Target, a LuxR C-terminal-related transcriptional regulator from Bacillaceae: MKTFHDIENALRDYNWMVKEIQRLREELGIVNVSMTAKYGIESTLPKGNGTSNPVENEVISRERKQKTLNKFEKKVKFIEEHSVCIEDDRELTVLNCMLDGMSIVSISQHMGFSERKVYSIKDEIVNKMKKNAGNAEFAGIAG

Starting binder, a nanobody: QVQLQESGGGLVQAGGSLRLSCAASGNISNFFEMGWYRQAPGKEREFVAAITSDGITNYADSVKGRFTISRDNAKNTVYLQMNSLKPEDTAVYYCASILVGYWGQGTQVTVSS

This is the structural model for those sequences.
């Protein structure tokens, strides 16, 4: 999450990413949640001596799902950590609509703004989040 | 900055009930997963319950069937309803935003026999 486009894409994708996180957790059988485990989760899947394709394919499939889950959780964490810097009421409204999965067109209709105005507000949100993430990284705060 | 503040703790007889509340200064609808943790004296902090933005819940085995987590995004509040309390439930209870790692100050729950 380093560029304007990375943040912009994550905001657009937030709604379906949180749903996909839930689905992947169910498929992986993750039931007990620890904050320590969430931030440093390692797969404990056994490595068998067998060369059976069904067993080996299941291990590989679970590892892929775990990597995807970790990627989405990091993106969602980034949004939650840095969106708190957004305090302006119009920006908050646009942000919340985007996190609910609304398109720019739908947001413009909802707020009674032009699409151009909504894009401008979205760009300001992304710039503020990018700046906030950059300040946290410079000050030695993990982002 | 989001601040989390727990309330509703206290002294209760075994078998009793308490409802904990966690008020947030920000919009909790922006946090995918909220939860409750607890720490008894001399023990490590342990998971109690979690709830996602879509209302999917998860509980520690020791509290299943007795505790219920809920969230009210309109009130920016997360709740923990604790029924059939046991002395073993005695702890400081913490509210948390699980992914980002914001914590409340904690509220004491003491269950006497």
């Amino acid at each position: 999450m380093k560029t304007f486009h990375d943040i912009e894409n994550a905001l657009r994708d937030y709604n379906w990413m949180v749903k996909e996180i839930q689905r992947l957790r169910e498929e992986l059988g993750i039931v007990n949640v620890s904050m320590t485990a969430k931030y440093g989760i390692e797969s404990t899947l056994p490595k068998g001596n067998g060369t059976s394709n069904p067993v080996e394919n299941e291990v590989i499939s679970r590892e892929r799902k775990q990597k995807t889950l970790n990627k989405f959780e990091k993106k969602v964490k980034f949004i939650e950590e840095h969106s708190v810097c957004i305090e302006d009421d119009r920006e908050l409204t646009v942000l919340n609509c985007m996190l609910d999965g609304m398109s720019i067109v739908s947001i413009s209709q909802h707020m009674g703004f032009s699409e151009r105005k909504v894009y401008s507000i979205k760009d300001e949100i992304v710039n503020k989040m990018k700046k906030n993430a950059g300040n946290a990284e410079f000050a030695g705060i993990a982002g | 900055q989001v601040q989390l503040q727990e309330s509703g703790g206290g002294l209760v007889q075994a078998g009793g009930s308490l409802r904990l509340s966690c008020a947030a200064s920000g919009n909790i609808s922006n946090f995918f997963e909220m939860g409750w943790y607890r720490q008894a004296p001399g023990k490590e902090r342990e998971f109690v319950a979690a709830i996602t933005s879509d209302g999917i819940t998860n509980y520690a085995d020791s509290v299943k069937g007795r505790f219920t987590i809920s969230r009210d995004n309109a009130k920016n509040t997360v709740y923990l309803q604790m029924n059939s309390l046991k002395p073993e439930d005695t702890a400081v209870y913490y509210c948390a935003s699980i992914l980002v790692g914001y914590w409340g100050q904690g509220t004491q729950v003491t269950v006497s026999s």

The target's site is mostly helical, mixing nonpolar residues (I21, V76, V84) with charged ones (R25, E73, E80), beside a loop carrying V31, V33 and M35. All structures and binding changes here are computed, not measured. Numbering runs sequentially along each chain, and residues are the binder's unless marked as the target's. Each candidate is made from the parent, the best design so far.

## Candidate 1

Q: How do N to R at position 58, S to N at 97 and L to F at 99 affect binding? N58 hydrogen-bonds to target V31's backbone, S97 grazes target M35, and L99 rests against target E73 and V76.

A: Predicted binding strength falls sharply. No reliable pose emerges, so contacts cannot identify the cause.

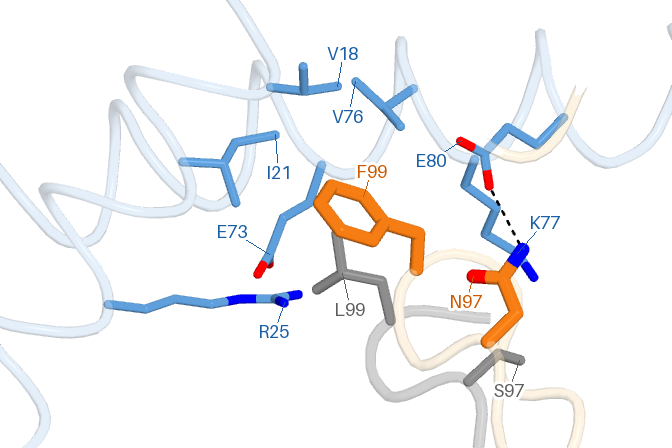
Substitutions at 97 and 99 near target E73, V76 and E80, with old side chains gray, new ones orange and target residues blue. These views use one predicted model apiece and draw its polar contacts as dashes; the text goes by what most predictions agree on, which may be fewer bonds.

## Candidate 2

Q: Are N to T at position 30, F to W at 31 and S to N at 97 an upgrade? N30 contacts target Y14 and L99, F31 lies against target E80 and V84, and S97 grazes target M35.

A: No, they are a predicted sideways move, and the parent stays. Hydrogen bonds form to target S83, E80 and N96, while one to target Q22 disappears. The new bonds may only repay the cost of displacing water.

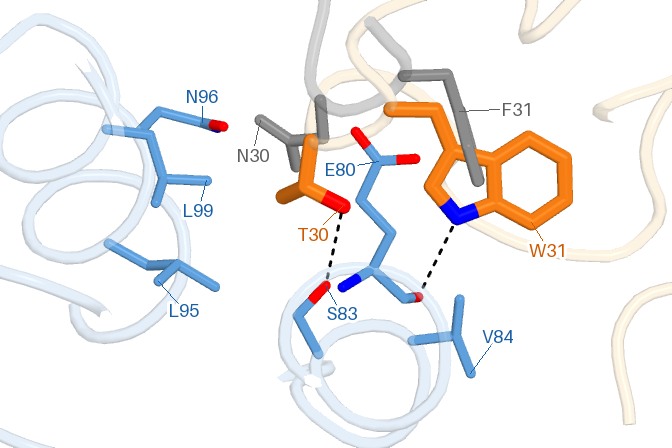
Substitutions at 30 and 31 near target E80, S83 and V84.

## Candidate 3

Q: Does binding survive S to K at position 29? In CDR1, S29 has no lasting target contact.

A: Yes, and it is predicted to improve, making this the parent. K29 lies against target N96 and forms a salt bridge with target D100, so charge pairing probably helps.

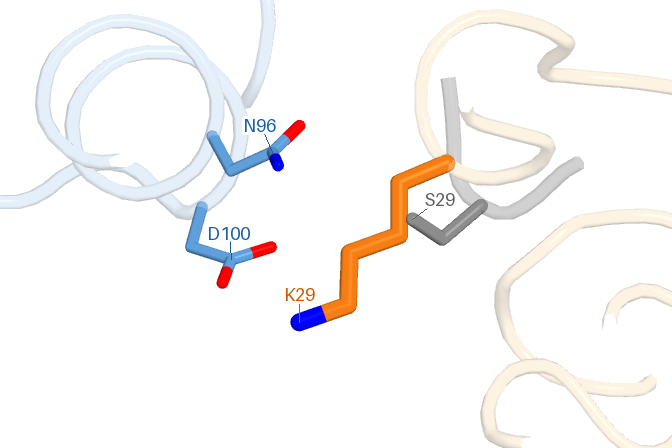
S to K at position 29 near target N96 and D100.

## Candidate 4

Q: What do N to I at position 30 and F to P at 32 do to binding? N30 makes only glancing contacts. F32 covers target V18, I21 and Q22, and its backbone hydrogen-bonds to target E80.

A: Computed binding drops steeply, with no dependable pose. Proline lacks a backbone amide hydrogen and might break that bond, though neither substitution is isolated.

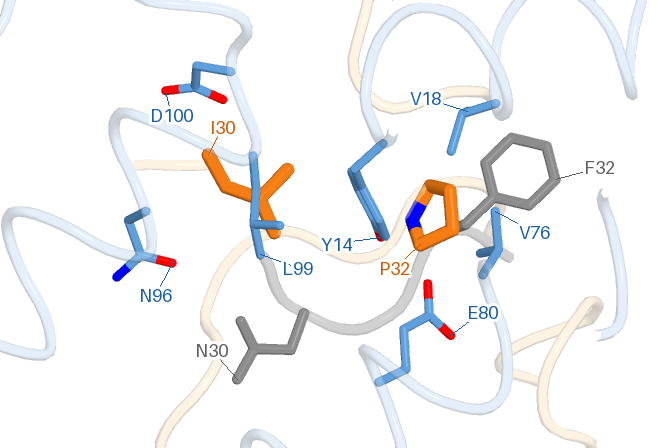
Substitutions at 30 and 32 near target Y14, V18 and E80.

## Candidate 5

Q: Do S to R at position 97 and I to L at 98 improve on the parent? In CDR3, S97 brushes target M35 and I98 meets target V33.

A: No, predicted binding is similar. R97 hydrogen-bonds to target E80's backbone and L98 meets target M35, but losses at F31, N58 and V100 may cancel the gains.

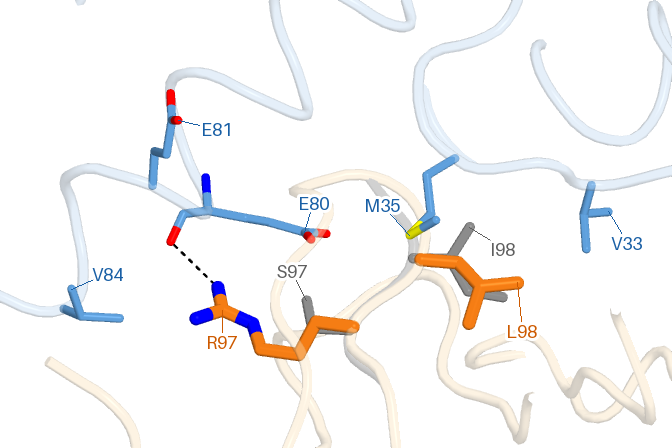
Substitutions at 97 and 98 near target V33, M35 and E80.

## Candidate 6

Q: Does binding withstand N to A at position 58? In CDR2, N58 touches target V31 and hydrogen-bonds to its backbone.

A: Yes, it is predicted to remain intact, and the parent stays. Alanine hardly reaches target V31. Either the bond is dispensable or new contacts compensate, including D54's salt bridge to target K19.

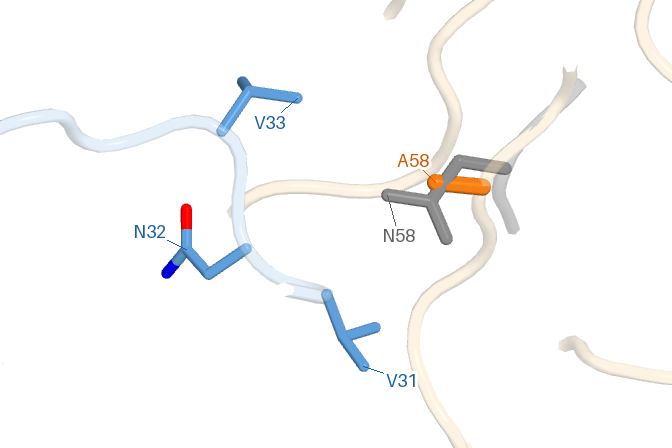
N to A at position 58 near target V31, N32 and V33.

## Candidate 7

Q: What is the impact of N to H at position 58 and I to Y at 98? The old residues contact target V31 and V33, respectively.

A: Predicted binding decreases. H58 loses the hydrogen bond, while Y98 still meets target V33. Since alanine sheds that bond harmlessly, the bulkier rings may be responsible.

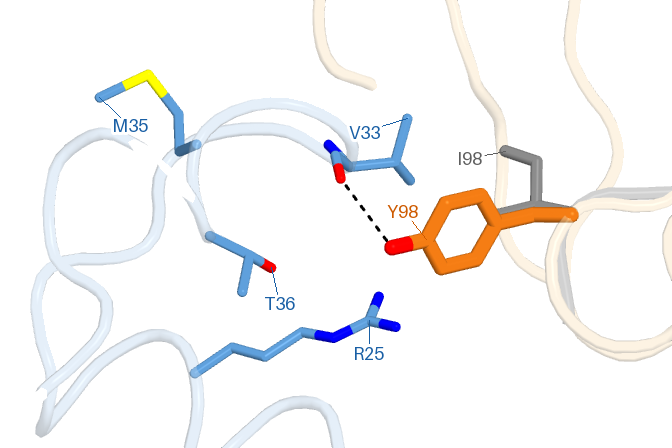
I to Y at position 98 near target R25, V33 and M35.

## Candidate 8

Q: Are F to W at positions 31 and 32 and T to I at 52 an upgrade? F31 touches target E80, F32 covers target V18, I21 and Q22, and T52 hydrogen-bonds to target Q22.

A: No, they are a predicted downgrade. W32 trades target Q22 for R25, and I52's side chain cannot hydrogen-bond. A looser hold on target Q22 may contribute.

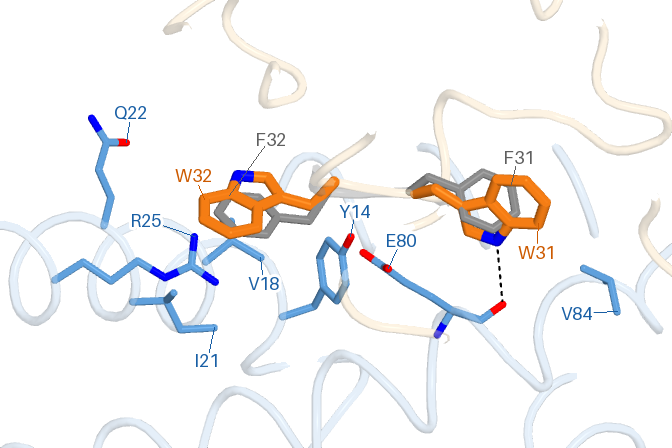
F to W at positions 31 and 32 near target I21, R25 and E80.

## Candidate 9

Q: Does binding survive F to I at position 32 and A to P at 96? F32 sits on target V18, I21 and Q22, and A96 on target M35.

A: No, it is predicted to weaken greatly, leaving no trustworthy pose. Losing the ring or distorting the base of CDR3 could each matter.

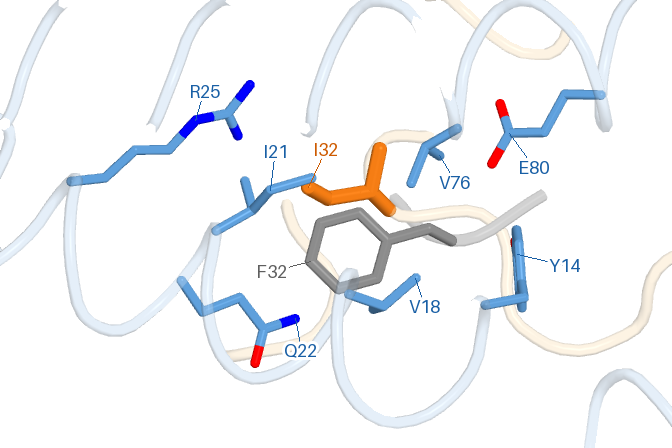
F to I at position 32 near target V18, I21 and Q22.

## Candidate 10

Q: How do N to L at position 27 and K to F at 29 affect binding? N27 skims target L92 and N96, while K29 pairs with target D100.

A: Predicted binding increases, and this becomes the parent. Neither new residue holds a target contact. F31 shifts from target E80 to Y14 and N96, and F32 leaves target V18 and I21, suggesting an indirect benefit from rearranging CDR1.

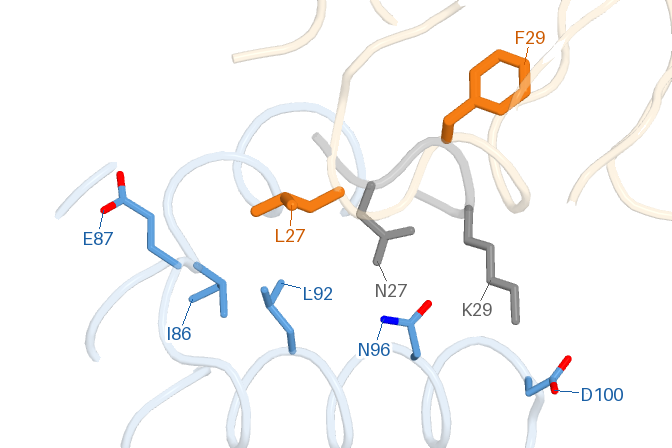
Substitutions at 27 and 29 near target L92, N96 and D100.

## Candidate 11

Q: Are I to L at position 28, L to F at 99 and V to S at 100 an upgrade? I28 makes only faint contacts, L99 meets target E73, V76 and K77, and V100 meets target E80 and E81.

A: Yes, they are a predicted upgrade and carry forward. L28 reaches target L95, F99 adds target I21 and E80, and S100 keeps valine's partners. The ring may fill the space between helices better, though its share is not isolated.

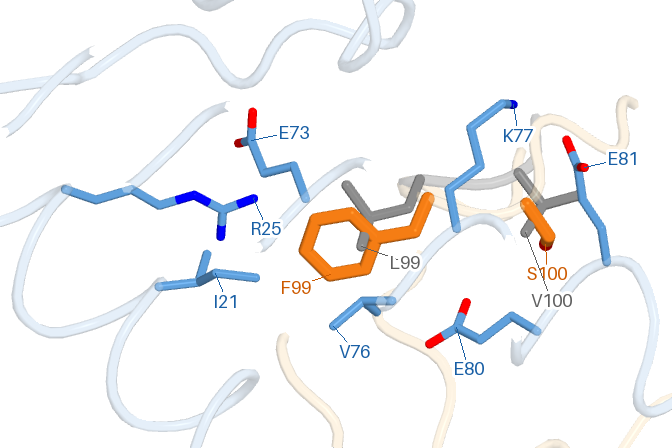
Substitutions at 99 and 100 near target I21, V76 and E81.

## Candidate 12

Q: Does binding withstand S to H at position 100? S100 nestles against target E80 and E81.

A: No, modelled binding weakens severely. H100 only skims target K77 and E81. Valine and serine both fit here, so histidine is probably too bulky.

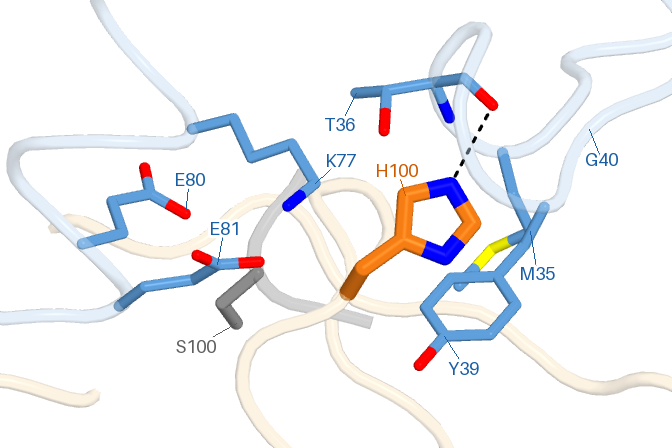
S to H at position 100 near target K77, E80 and E81.

## Candidate 13

Q: What do L to I at position 28, F to I at 31 and F to L at 99 do to binding? L28 touches target L95; F31 contacts target Y14, N96, L99 and D100; and F99 bridges target I21 and the helix bearing V76.

A: Predicted binding falls sharply. I28 moves to target S83 and L92, I31 loses target N96 and D100, and binder L99 loses target I21 and E80. The smaller side chains probably cannot replace the rings' broad surfaces.

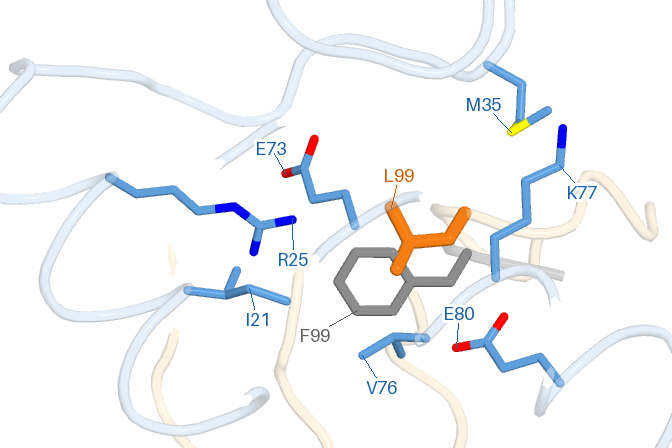
F to L at position 99 near target I21, V76 and E80.

## Candidate 14

Q: Do F to G at position 32 and S to R at 100 improve on the parent? Both old residues touch target E80, and S100 also meets target E81.

A: No, they are a large predicted downgrade, without a reliable pose. Glycine may loosen CDR1, and arginine may be too large despite its acidic neighbours.

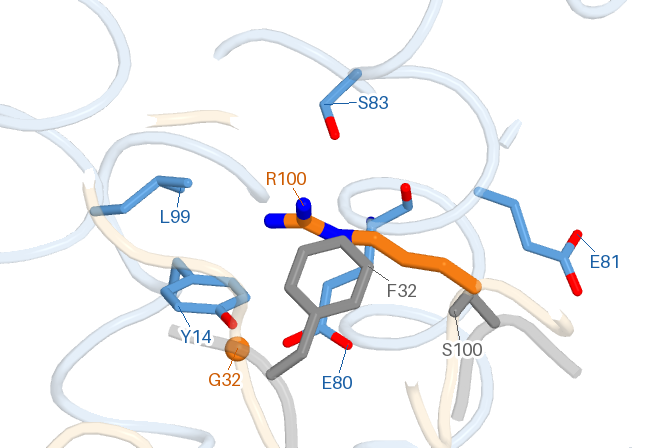
Substitutions at 32 and 100 near target E80 and E81.

## Candidate 15

Q: Does binding survive L to G at position 27, S to T at 97 and I to L at 98? L27 grazes target V84, S97 brushes target M35, and I98 rests on target V33.

A: No, it is expected to weaken. Those contacts persist and hydrogen bonds appear elsewhere, but V2 leaves target V84, and A50 and N58 leave target V33. The lost packing may outweigh the bonds.

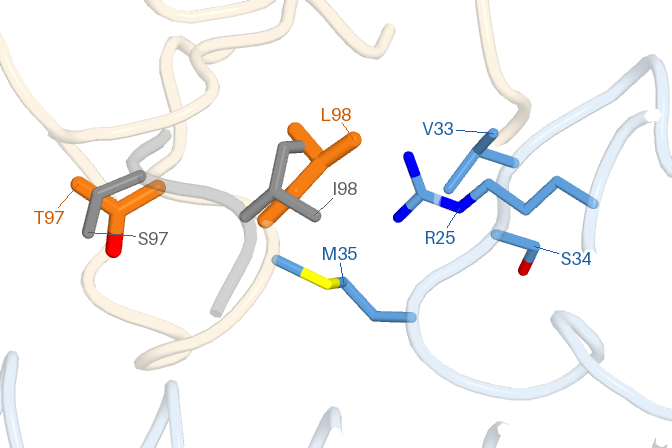
Substitutions at 97 and 98 near target V33 and M35.

## What this target wants

The best design is candidate 11: QVQLQESGGGLVQAGGSLRLSCAASGLLFNFFEMGWYRQAPGKEREFVAAITSDGITNYADSVKGRFTISRDNAKNTVYLQMNSLKPEDTAVYYCASIFSGYWGQGTQVTVSS

It differs from the start at L27, L28, F29, F99 and S100, and is predicted to bind far better, with a confidently modelled interface.

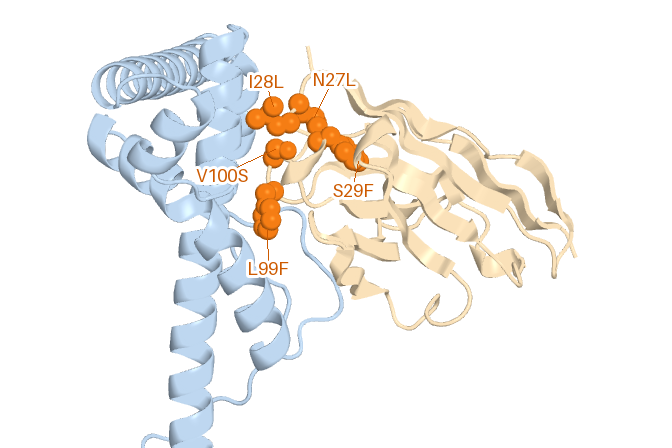
The final complex, with the target pale blue, the binder pale orange and substituted side chains as orange spheres.

The predictions favor aromatic rings at binder position 31, against target Y14 and N96, and at binder position 99, between target I21 and V76. They favor keeping F32, although it is never replaced alone, and a small residue at 100 beside target E80 and E81. Nonpolar residues suit positions 27 to 29, perhaps partly by shaping CDR1.

In the final model, Y37, F47, A50, N58, A96, I98 and W103 pack around target V33 and M35, while E33 pairs with target R25 and T52 meets target Q22.

The predictions argue against bulk at 100 and, less certainly, against combinations containing proline at 32 or 96 or large residues at 58. Extra hydrogen bonds alone do not reliably improve predicted binding.